# Shaping a minibinder against a clam monooxygenase-like protein

A phenylalanine on a β-strand marked the middle of this site on DBH-like monooxygenase protein 1 isoform X1, from Mercenaria mercenaria. A 65-residue minibinder approached it with both a strand and a helix. All structures and outcomes here were predicted by computer, and none was tested in the laboratory.

Target sequence: MIRLVLGSFLIISHIYDVEPAPTENYPYSEALASKYMLYWKYNATHITFETHVQALGYTGFGISANGSMFPGDVIIGYVSHHQGYLTDFHTTAHAPPTVDSSQDWTLISFSEDNGSTVLKFSRALHPNDSDDYPIHAGVTHVIWSYSTTDPKSPTDMIYHDATRGSKDIILLTKDPVAVGK

Starting binder: MTYFFRVRQVVDGKPVTIELLTEADDPDEIARQLREEMEEYLAENPDVNAEEAMRQLNMVPAFMQ

Computed backbone of the complex, before any changes:
């Protein structure tokens, strides 16, 4: 039954061609919303995320300190004219940062395909000790957003069109082996 | 309560960073103050594309509501 099985796999492959697959075999995934899938992996020092959003505006993703939308460590990404962009938005209570040596969010790859935006990005699990929002085993307060459109002008306040939310997720099932500074 | 905000962008390949230290706790006022900080940055950095810098900044309030 090899020909029929190969034919079945080809049909499944054509179905996958309609919707983009994850760029890697991620060990973890979670639906943040009906149109927003999150995939991730991690090593001792870094976590890599891949977001699949069934919209062509911007994609927001972040870590909240307390489960509210603010304060937190957030990126807002979008794809325009075959280029990917990432805005890093960071908030803390009261104290200015002592040293700006923390690893920023890094955009690894990006695409728009079949009505979806796919972003792949990473950050350190423990940004420099003078910074904030390390990721530990247990519950992480994830915040997310997306829009169908990007801002058209400097005065376009498109956040009225955004869909947003939060979800408590176990990103790390155990703390990896600590790496000295 | 005092809050610190940092926004980092890349505008036409140029890194752009603004920072705000404020006692404001209203998201609309914080967004207004962030735009003022960007206007000051752009005045001091005329080689940066001001329209693109502001367009990117206007995505940030999506998390403040």
């Amino acid at each position: 039954m090899i020909r029929l099985v190969l034919g079945s796999f080809l049909i499944i492959s054509h179905i996958y061609d309609v919707e983009p697959a994850p760029t890697e075999n991620y060990p973890y995934s979670e639906a943040l919303a009906s149109k927003y899938m999150l995939y991730w992996k991690y090593n001792a020092t870094h976590i890599t995320f891949e977001t699949h959003v069934q919209a062509l505006g911007y994609t927001g993703f972040g870590i909240s300190a307390n489960g509210s939308m603010f304060p937190g460590d957030v990126i807002i990404g979008y794809v325009s004219h075959h280029q990917g962009y990432l805005t890093d938005f960071h908030t803390t209570a009261h104290a200015p940062p002592t040293v700006d040596s923390s690893q920023d969010w890094t955009l690894i790859s990006f695409s728009e395909d079949n009505g979806s935006t796919v972003l792949k990005f990473s950050r350190a699990l423990h940004p420099n000790d003078s910074d904030d929002y390390p990721i530990h085993a247990g519950v992480t307060h994830v915040i997310w957003s997306y829009s169908t459109t990007d801002p058209k002008s400097p005065t376009d306040m498109i956040y009225h069109d955004a869909t947003r939310g939060s979800k408590d997720i176990i990103l790390l099932t155990k703390d990896p082996v600590a790496v000295g500074k | 309560m005092t809050y610190f905000f940092r926004v980092r962008q890349v505008v036409d390949g140029k890194p752009v960073t603004i920072e705000l230290l404020t006692e404001a706790d209203d998201p609309d006022e914080i967004a207004r103050q962030l735009r003022e900080e960007m206007e000051e940055y752009l005045a001091e950095n005329p080689d940066v594309n001001a329209e693109e810098a502001m367009r990117q900044l206007n995505m940030v309030p999506a998390f403040m509501q």

The binder's first strand paired with the target's backbone at D88, H90 and T92, while its second helix lay against the target's Y58, I76 and Y78. Both elements touched the central phenylalanine, F89. Each round changed the reference, meaning the best design so far, and was compared with it.

## The paired strand and the nearby first helix

Round 1 combined T2P with D28E and came out about level with the starting design in the prediction. Proline has no backbone NH to donate, and position 2 lost its backbone hydrogen bond with the target's H94. The longer E28 gave up a hydrogen bond to the target's Y159 and only grazed I158. New contacts from the binder's N58 and M59 may have compensated. Neither change was kept.

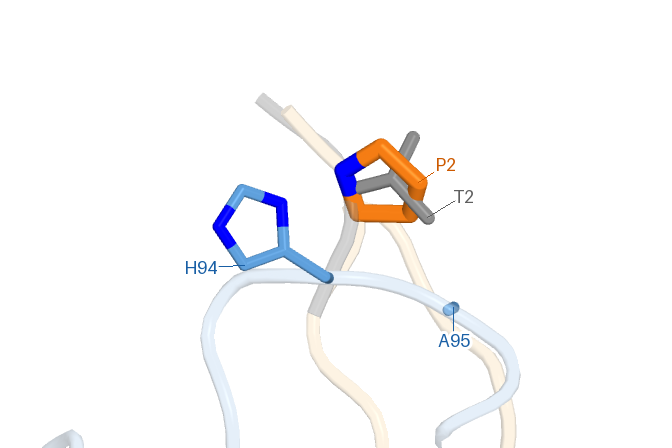
T2P beside the target's H94 and A95, with the old side chain gray, the new one orange and target residues blue. These views use one predicted model apiece and draw its polar contacts as dashes; the text follows the consensus of the predictions, so the two can differ.

With F5H and V7L, round 2 came out ahead in the prediction. Histidine preserved the phenylalanine's packing against the target's F70, F89 and T91 and added a hydrogen bond to T91, as a flat ring with polar nitrogens can. Leucine stayed on the target's F89 and also reached T87. Either change could have supplied the gain, and both entered the reference.

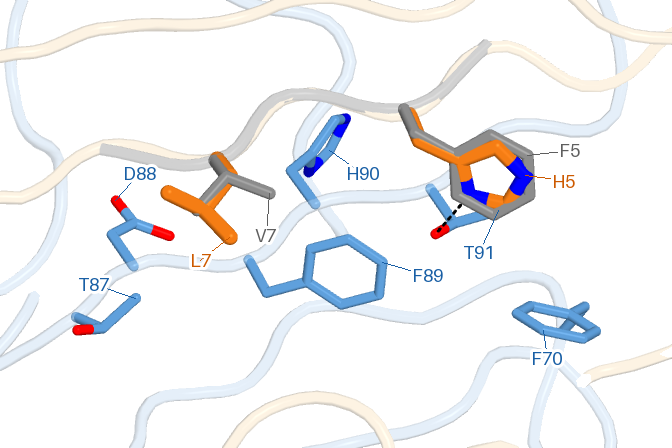
F5H and V7L with the target's F70, T87, F89 and T91.

Q9M, alone in round 3, also put the design ahead and was carried forward. Both side chains packed against the target's T87, but methionine's nonpolar end may suit the threonine methyl group better than an amide does. Elsewhere, the binder's L21 met the target's P96, while its D28 and P61 lost touch with Y159.

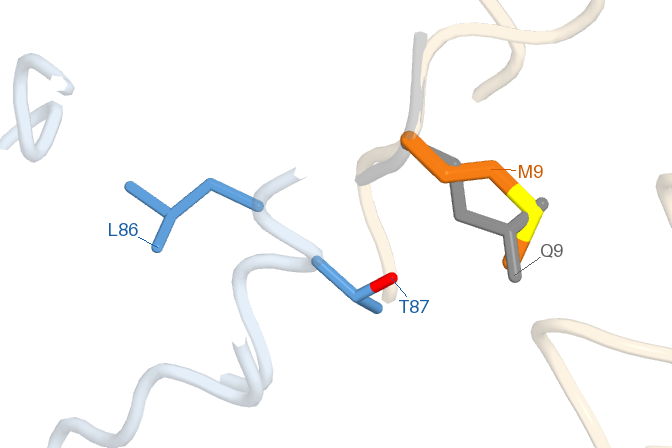
Q9M next to the target's L86 and T87.

Round 4 tried D28R, and the prediction was essentially unchanged. The aspartate no longer had a steady partner, and arginine merely brushed the target's Y159. Reversing a charge so loosely tied to the interface apparently mattered little, and the reference stood.

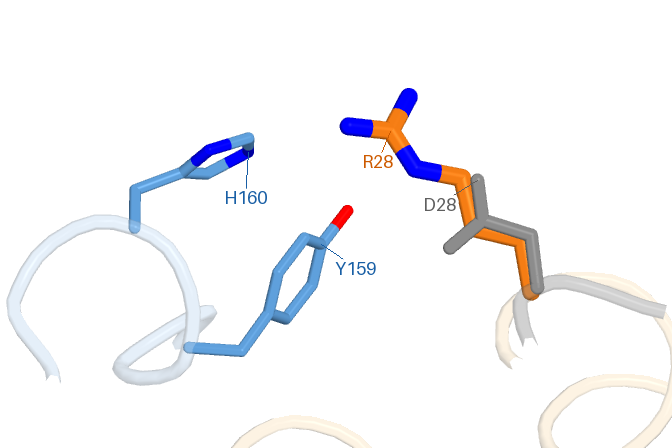
D28R near the target's Y159 and H160.

The F4I and R8L design of round 5 fell behind in the prediction and was dropped. Both positions retained their backbone hydrogen bonds, but isoleucine lost the ring's packing on the target's P96. Leucine could not replace arginine's salt bridges to the target's D100 and D104 or its hydrogen bond to S102. Strand pairing thus seemed to need support from side chains, although the two losses could not be weighed separately.

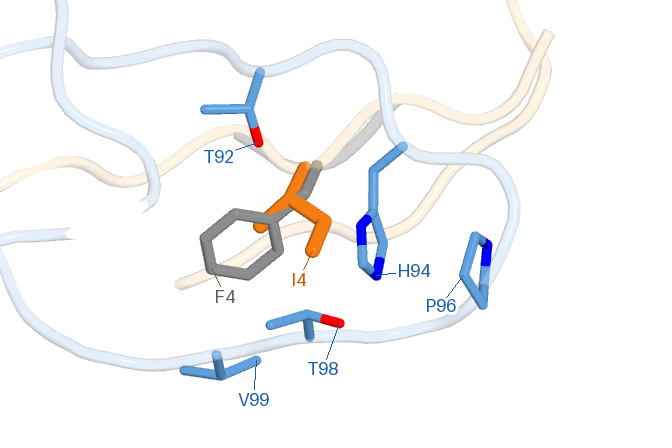
F4I with the target's T92, H94 and P96.

## Where the second helix and the strand met the target

Round 6 brought R55I and V60A, which came out even with the reference and were not adopted. R55 had packed on and hydrogen-bonded to the target's Y78 and formed a salt bridge with D150. Isoleucine instead rested on the target's P151, S153 and P154, plausibly trading polar contacts for nonpolar ones of similar worth. The smaller alanine at position 60 still reached the target's F89.

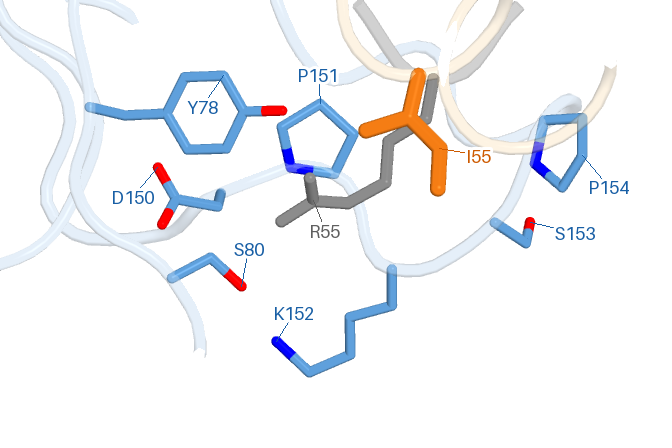
R55I among the target's Y78, D150, P151, S153 and P154.

In round 7, L7Y with E51A landed far behind in the prediction. Tyrosine still touched the target's F89 and added D88, while alanine kept the glutamate's contact with P154. However, the binder's R55 and Q56 lost hydrogen bonds to the target's Y78 and T87, respectively. A bulky ring at position 7 may have disturbed the neighboring helix, though E51A could share the blame. Both were discarded.

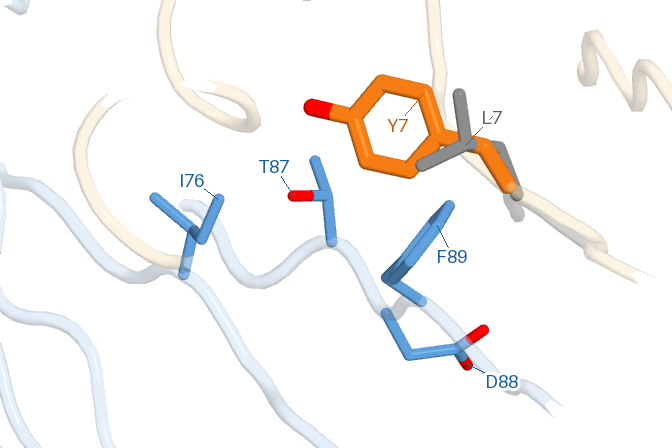
L7Y with the target's I76, T87, D88 and F89.

T2N and F63V left round 8 roughly tied with the reference, which stayed in place. Position 2 made only glancing contact before and after. The binder's F63 had occupied a pocket lined by the target's G60, V74, I143, W144 and S145, whereas valine touched M69, V74 and I76. The contacts did not explain why losing so large a ring cost so little, though valine did preserve nonpolar packing.

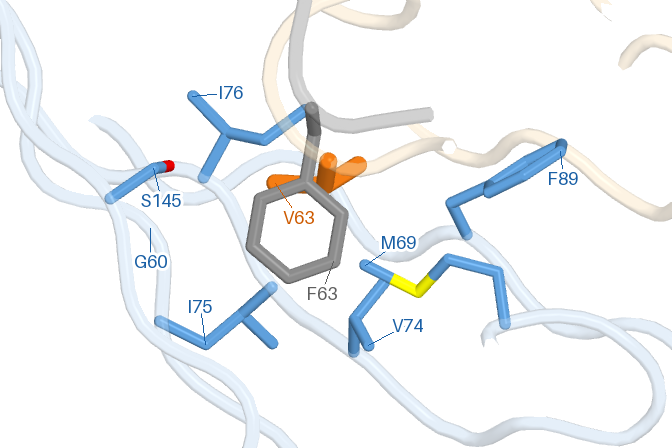
F63V with the target's G60, M69, V74, I76 and S145.

Round 9 paired Y3M with L7K and came out behind, so neither was retained. Methionine kept the tyrosine's contacts with the target's F70 and A93 and added T91. Lysine still lay on the target's F89, but brought a charge to a hydrophobic patch, which may have been the cost. The binder's E52 and Q56 also lost hydrogen bonds to the target's Y78 and T87, and new salt bridges from its R6 and R8 did not rescue the design.

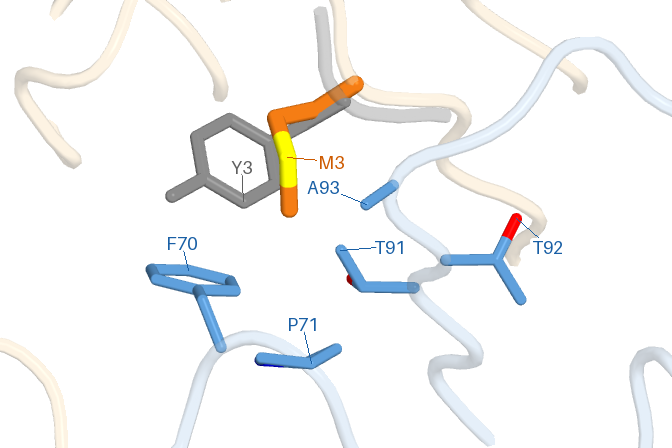
Y3M beside the target's F70, T91 and A93.

## The rim of the interface

E37K made no appreciable difference to the prediction in round 10 and was set aside. Neither side chain at this position in the first helix held a steady contact with the target, which fit the indifference to charge.

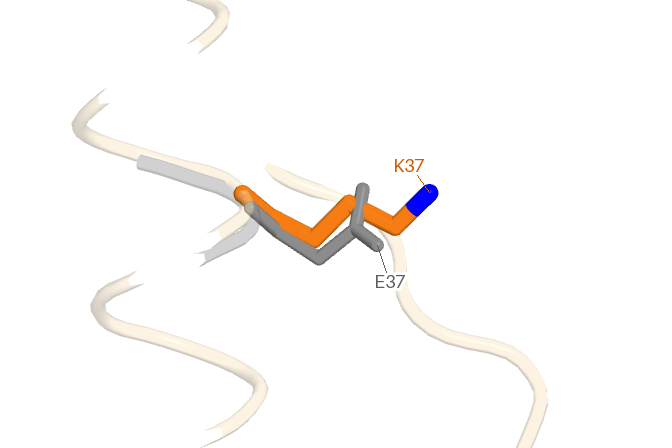
E37K, with no target residue close enough to be drawn.

Round 11 introduced P61N, which came out ahead and joined the reference. The proline had no lasting target contact, and asparagine only skimmed the target's M157. Meanwhile, the binder's R8 gained a salt bridge with the target's D88, and its V60 gained packing on T87. The benefit was probably indirect: replacing a proline restores a backbone NH and may have let the second helix settle differently.

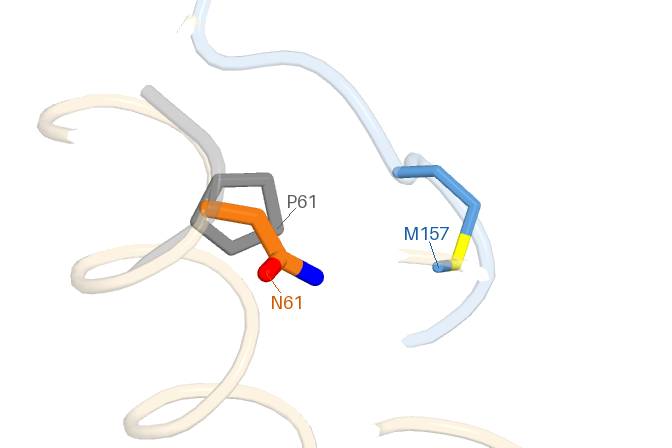
P61N near the target's M157.

R35Y and Q65E together put round 12 behind in the prediction, and both were dropped. The binder's R35 had packed on the target's M157, and tyrosine found no steady partner. Position 65 kept its hydrogen bond to the target's R164 through the backbone, but the new negative charge formed no salt bridge. The lost packing was a possible cause, though neither change was tried alone.

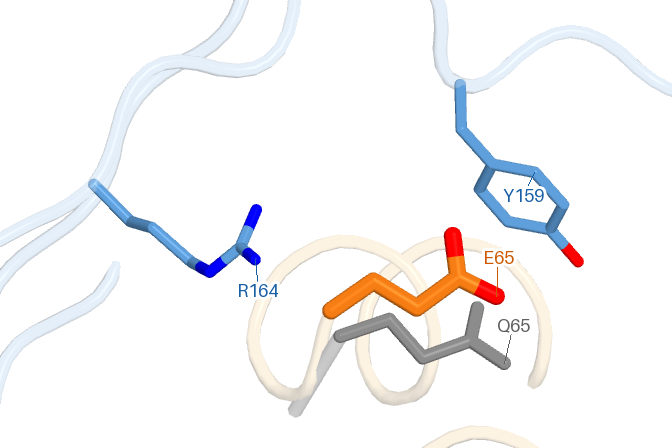
Q65E with the target's Y159 and R164.

The prediction placed round 13, L21E with D28R, ahead, and this design became the reference. Position 21 gave up its contact with the target's P96, and neither new side chain touched the target steadily. Yet the start of the binder gained contacts: M1 packed on the target's H94, T2 formed a backbone hydrogen bond with it, and Y3 packed on F70. The level result for D28R in round 4 pointed toward L21E or the combination, although the reference had changed since then.

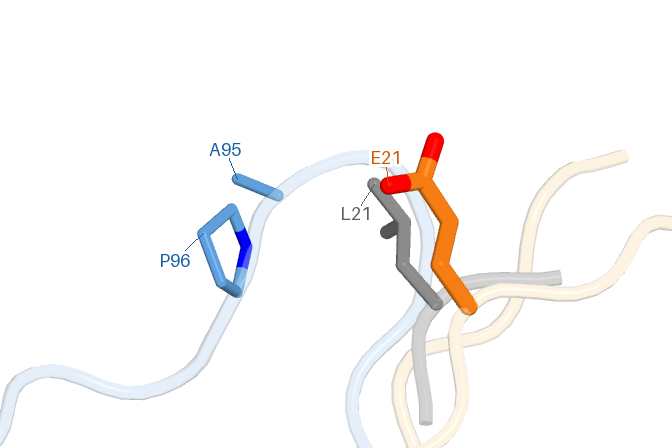
L21E near the target's A95 and P96.

Round 14 tested E39R and N45H and ended about level, leaving the reference as it was. Both positions lacked steady target contacts before and after. The binder's N58 regained a contact with the target's M157, to no evident benefit.

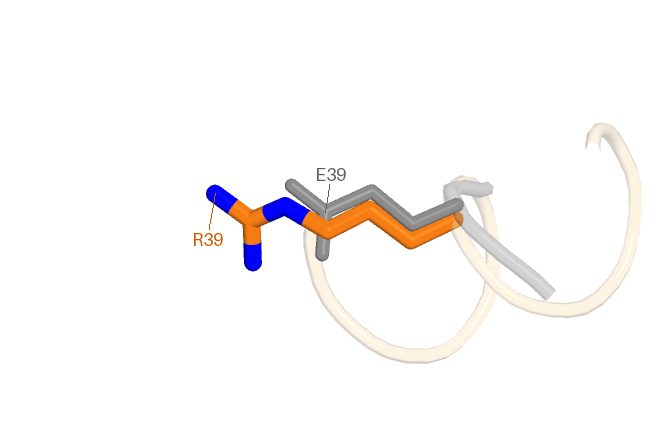
E39R, with no target residue near enough to appear.

## The aromatic surface along the paired strand

H5S with V60F came out far behind in round 15 and was rejected. Serine kept the hydrogen bond to the target's T91 and a contact with F89, but lost the histidine's packing on F70 and T91. Phenylalanine at position 60 stayed on the target's F89 and exchanged T87 for I76, while the binder's M64 lost contact with F89. A gap at position 5, crowding at position 60, or both could account for the result.

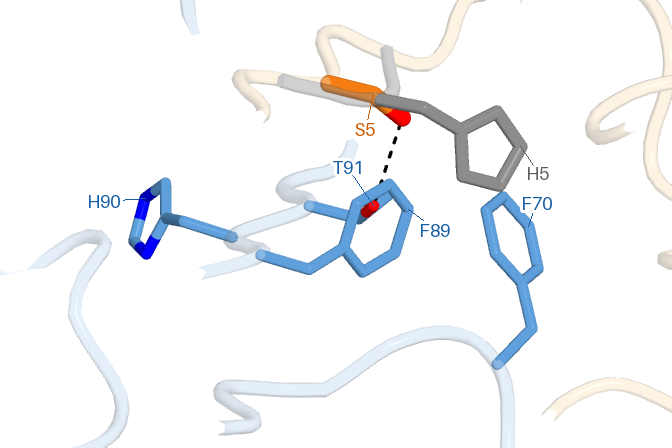
H5S with the target's F70, F89, H90 and T91.

In round 16, the prediction put F4E with L7Q far behind, and neither was kept. Glutamate maintained backbone pairing with the target's T92 but lost the ring's packing on H94, A95 and P96. Glutamine stayed on the target's F89 and hydrogen-bonded to T87, yet the binder's M9, Q56 and V60 all lost their contacts with that threonine. Polar groups seemed poor substitutes for this nonpolar packing, though the individual effects were not separated.

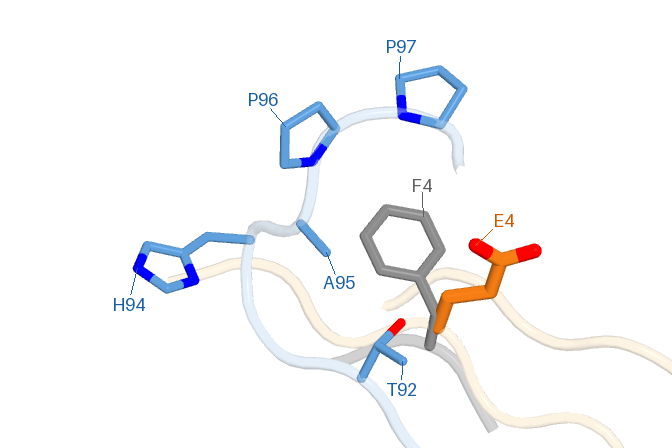
F4E beside the target's T92, H94, A95 and P96.

## The assembled interface

The best design overall came from round 13 and carried F5H, V7L, Q9M, L21E, D28R and P61N. It came out far ahead of the starting binder, with a confidently predicted interface.

Final binder: MTYFHRLRMVVDGKPVTIELETEADDPREIARQLREEMEEYLAENPDVNAEEAMRQLNMVNAFMQ

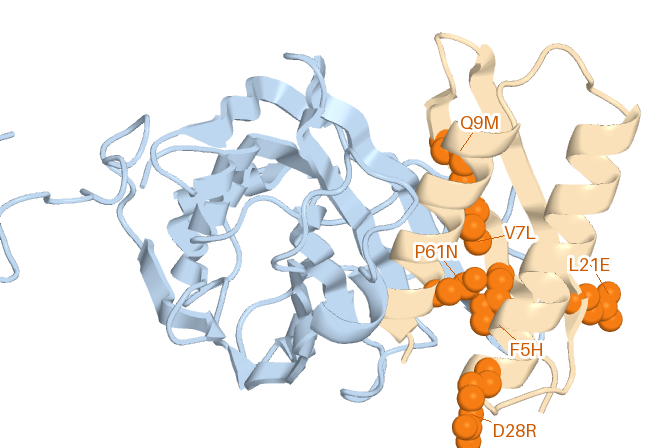
The whole final complex, with the target pale blue, the binder pale orange and side chains that differ from the start as orange spheres.

The predictions favored a binder strand paired with the target's D88, H90, T92 and H94 and supported by well-fitted side chains. These were phenylalanine at binder position 4 against the target's P96, histidine at 5 between F70, F89 and T91, leucine at 7 on F89, arginine at 8 near D88 and D104, and methionine at 9 on T87. Since many changes came in pairs, several of these preferences remained inferences.

In the second helix, the favored design placed M59 against the target's Y58, I76 and Y78, a small nonpolar residue at 60 on F89, and Q56 within hydrogen-bonding reach of Y78 and T87. Asparagine was preferred to proline at binder position 61, while 55 and 63 appeared to tolerate smaller hydrophobic residues. Charge changes away from the interface mostly did little. The predictions argued against removing the rings at binder positions 4 and 5 or the charge at 8, and against bringing bulky or polar side chains onto the target's F89 from position 7, or a large ring from position 60.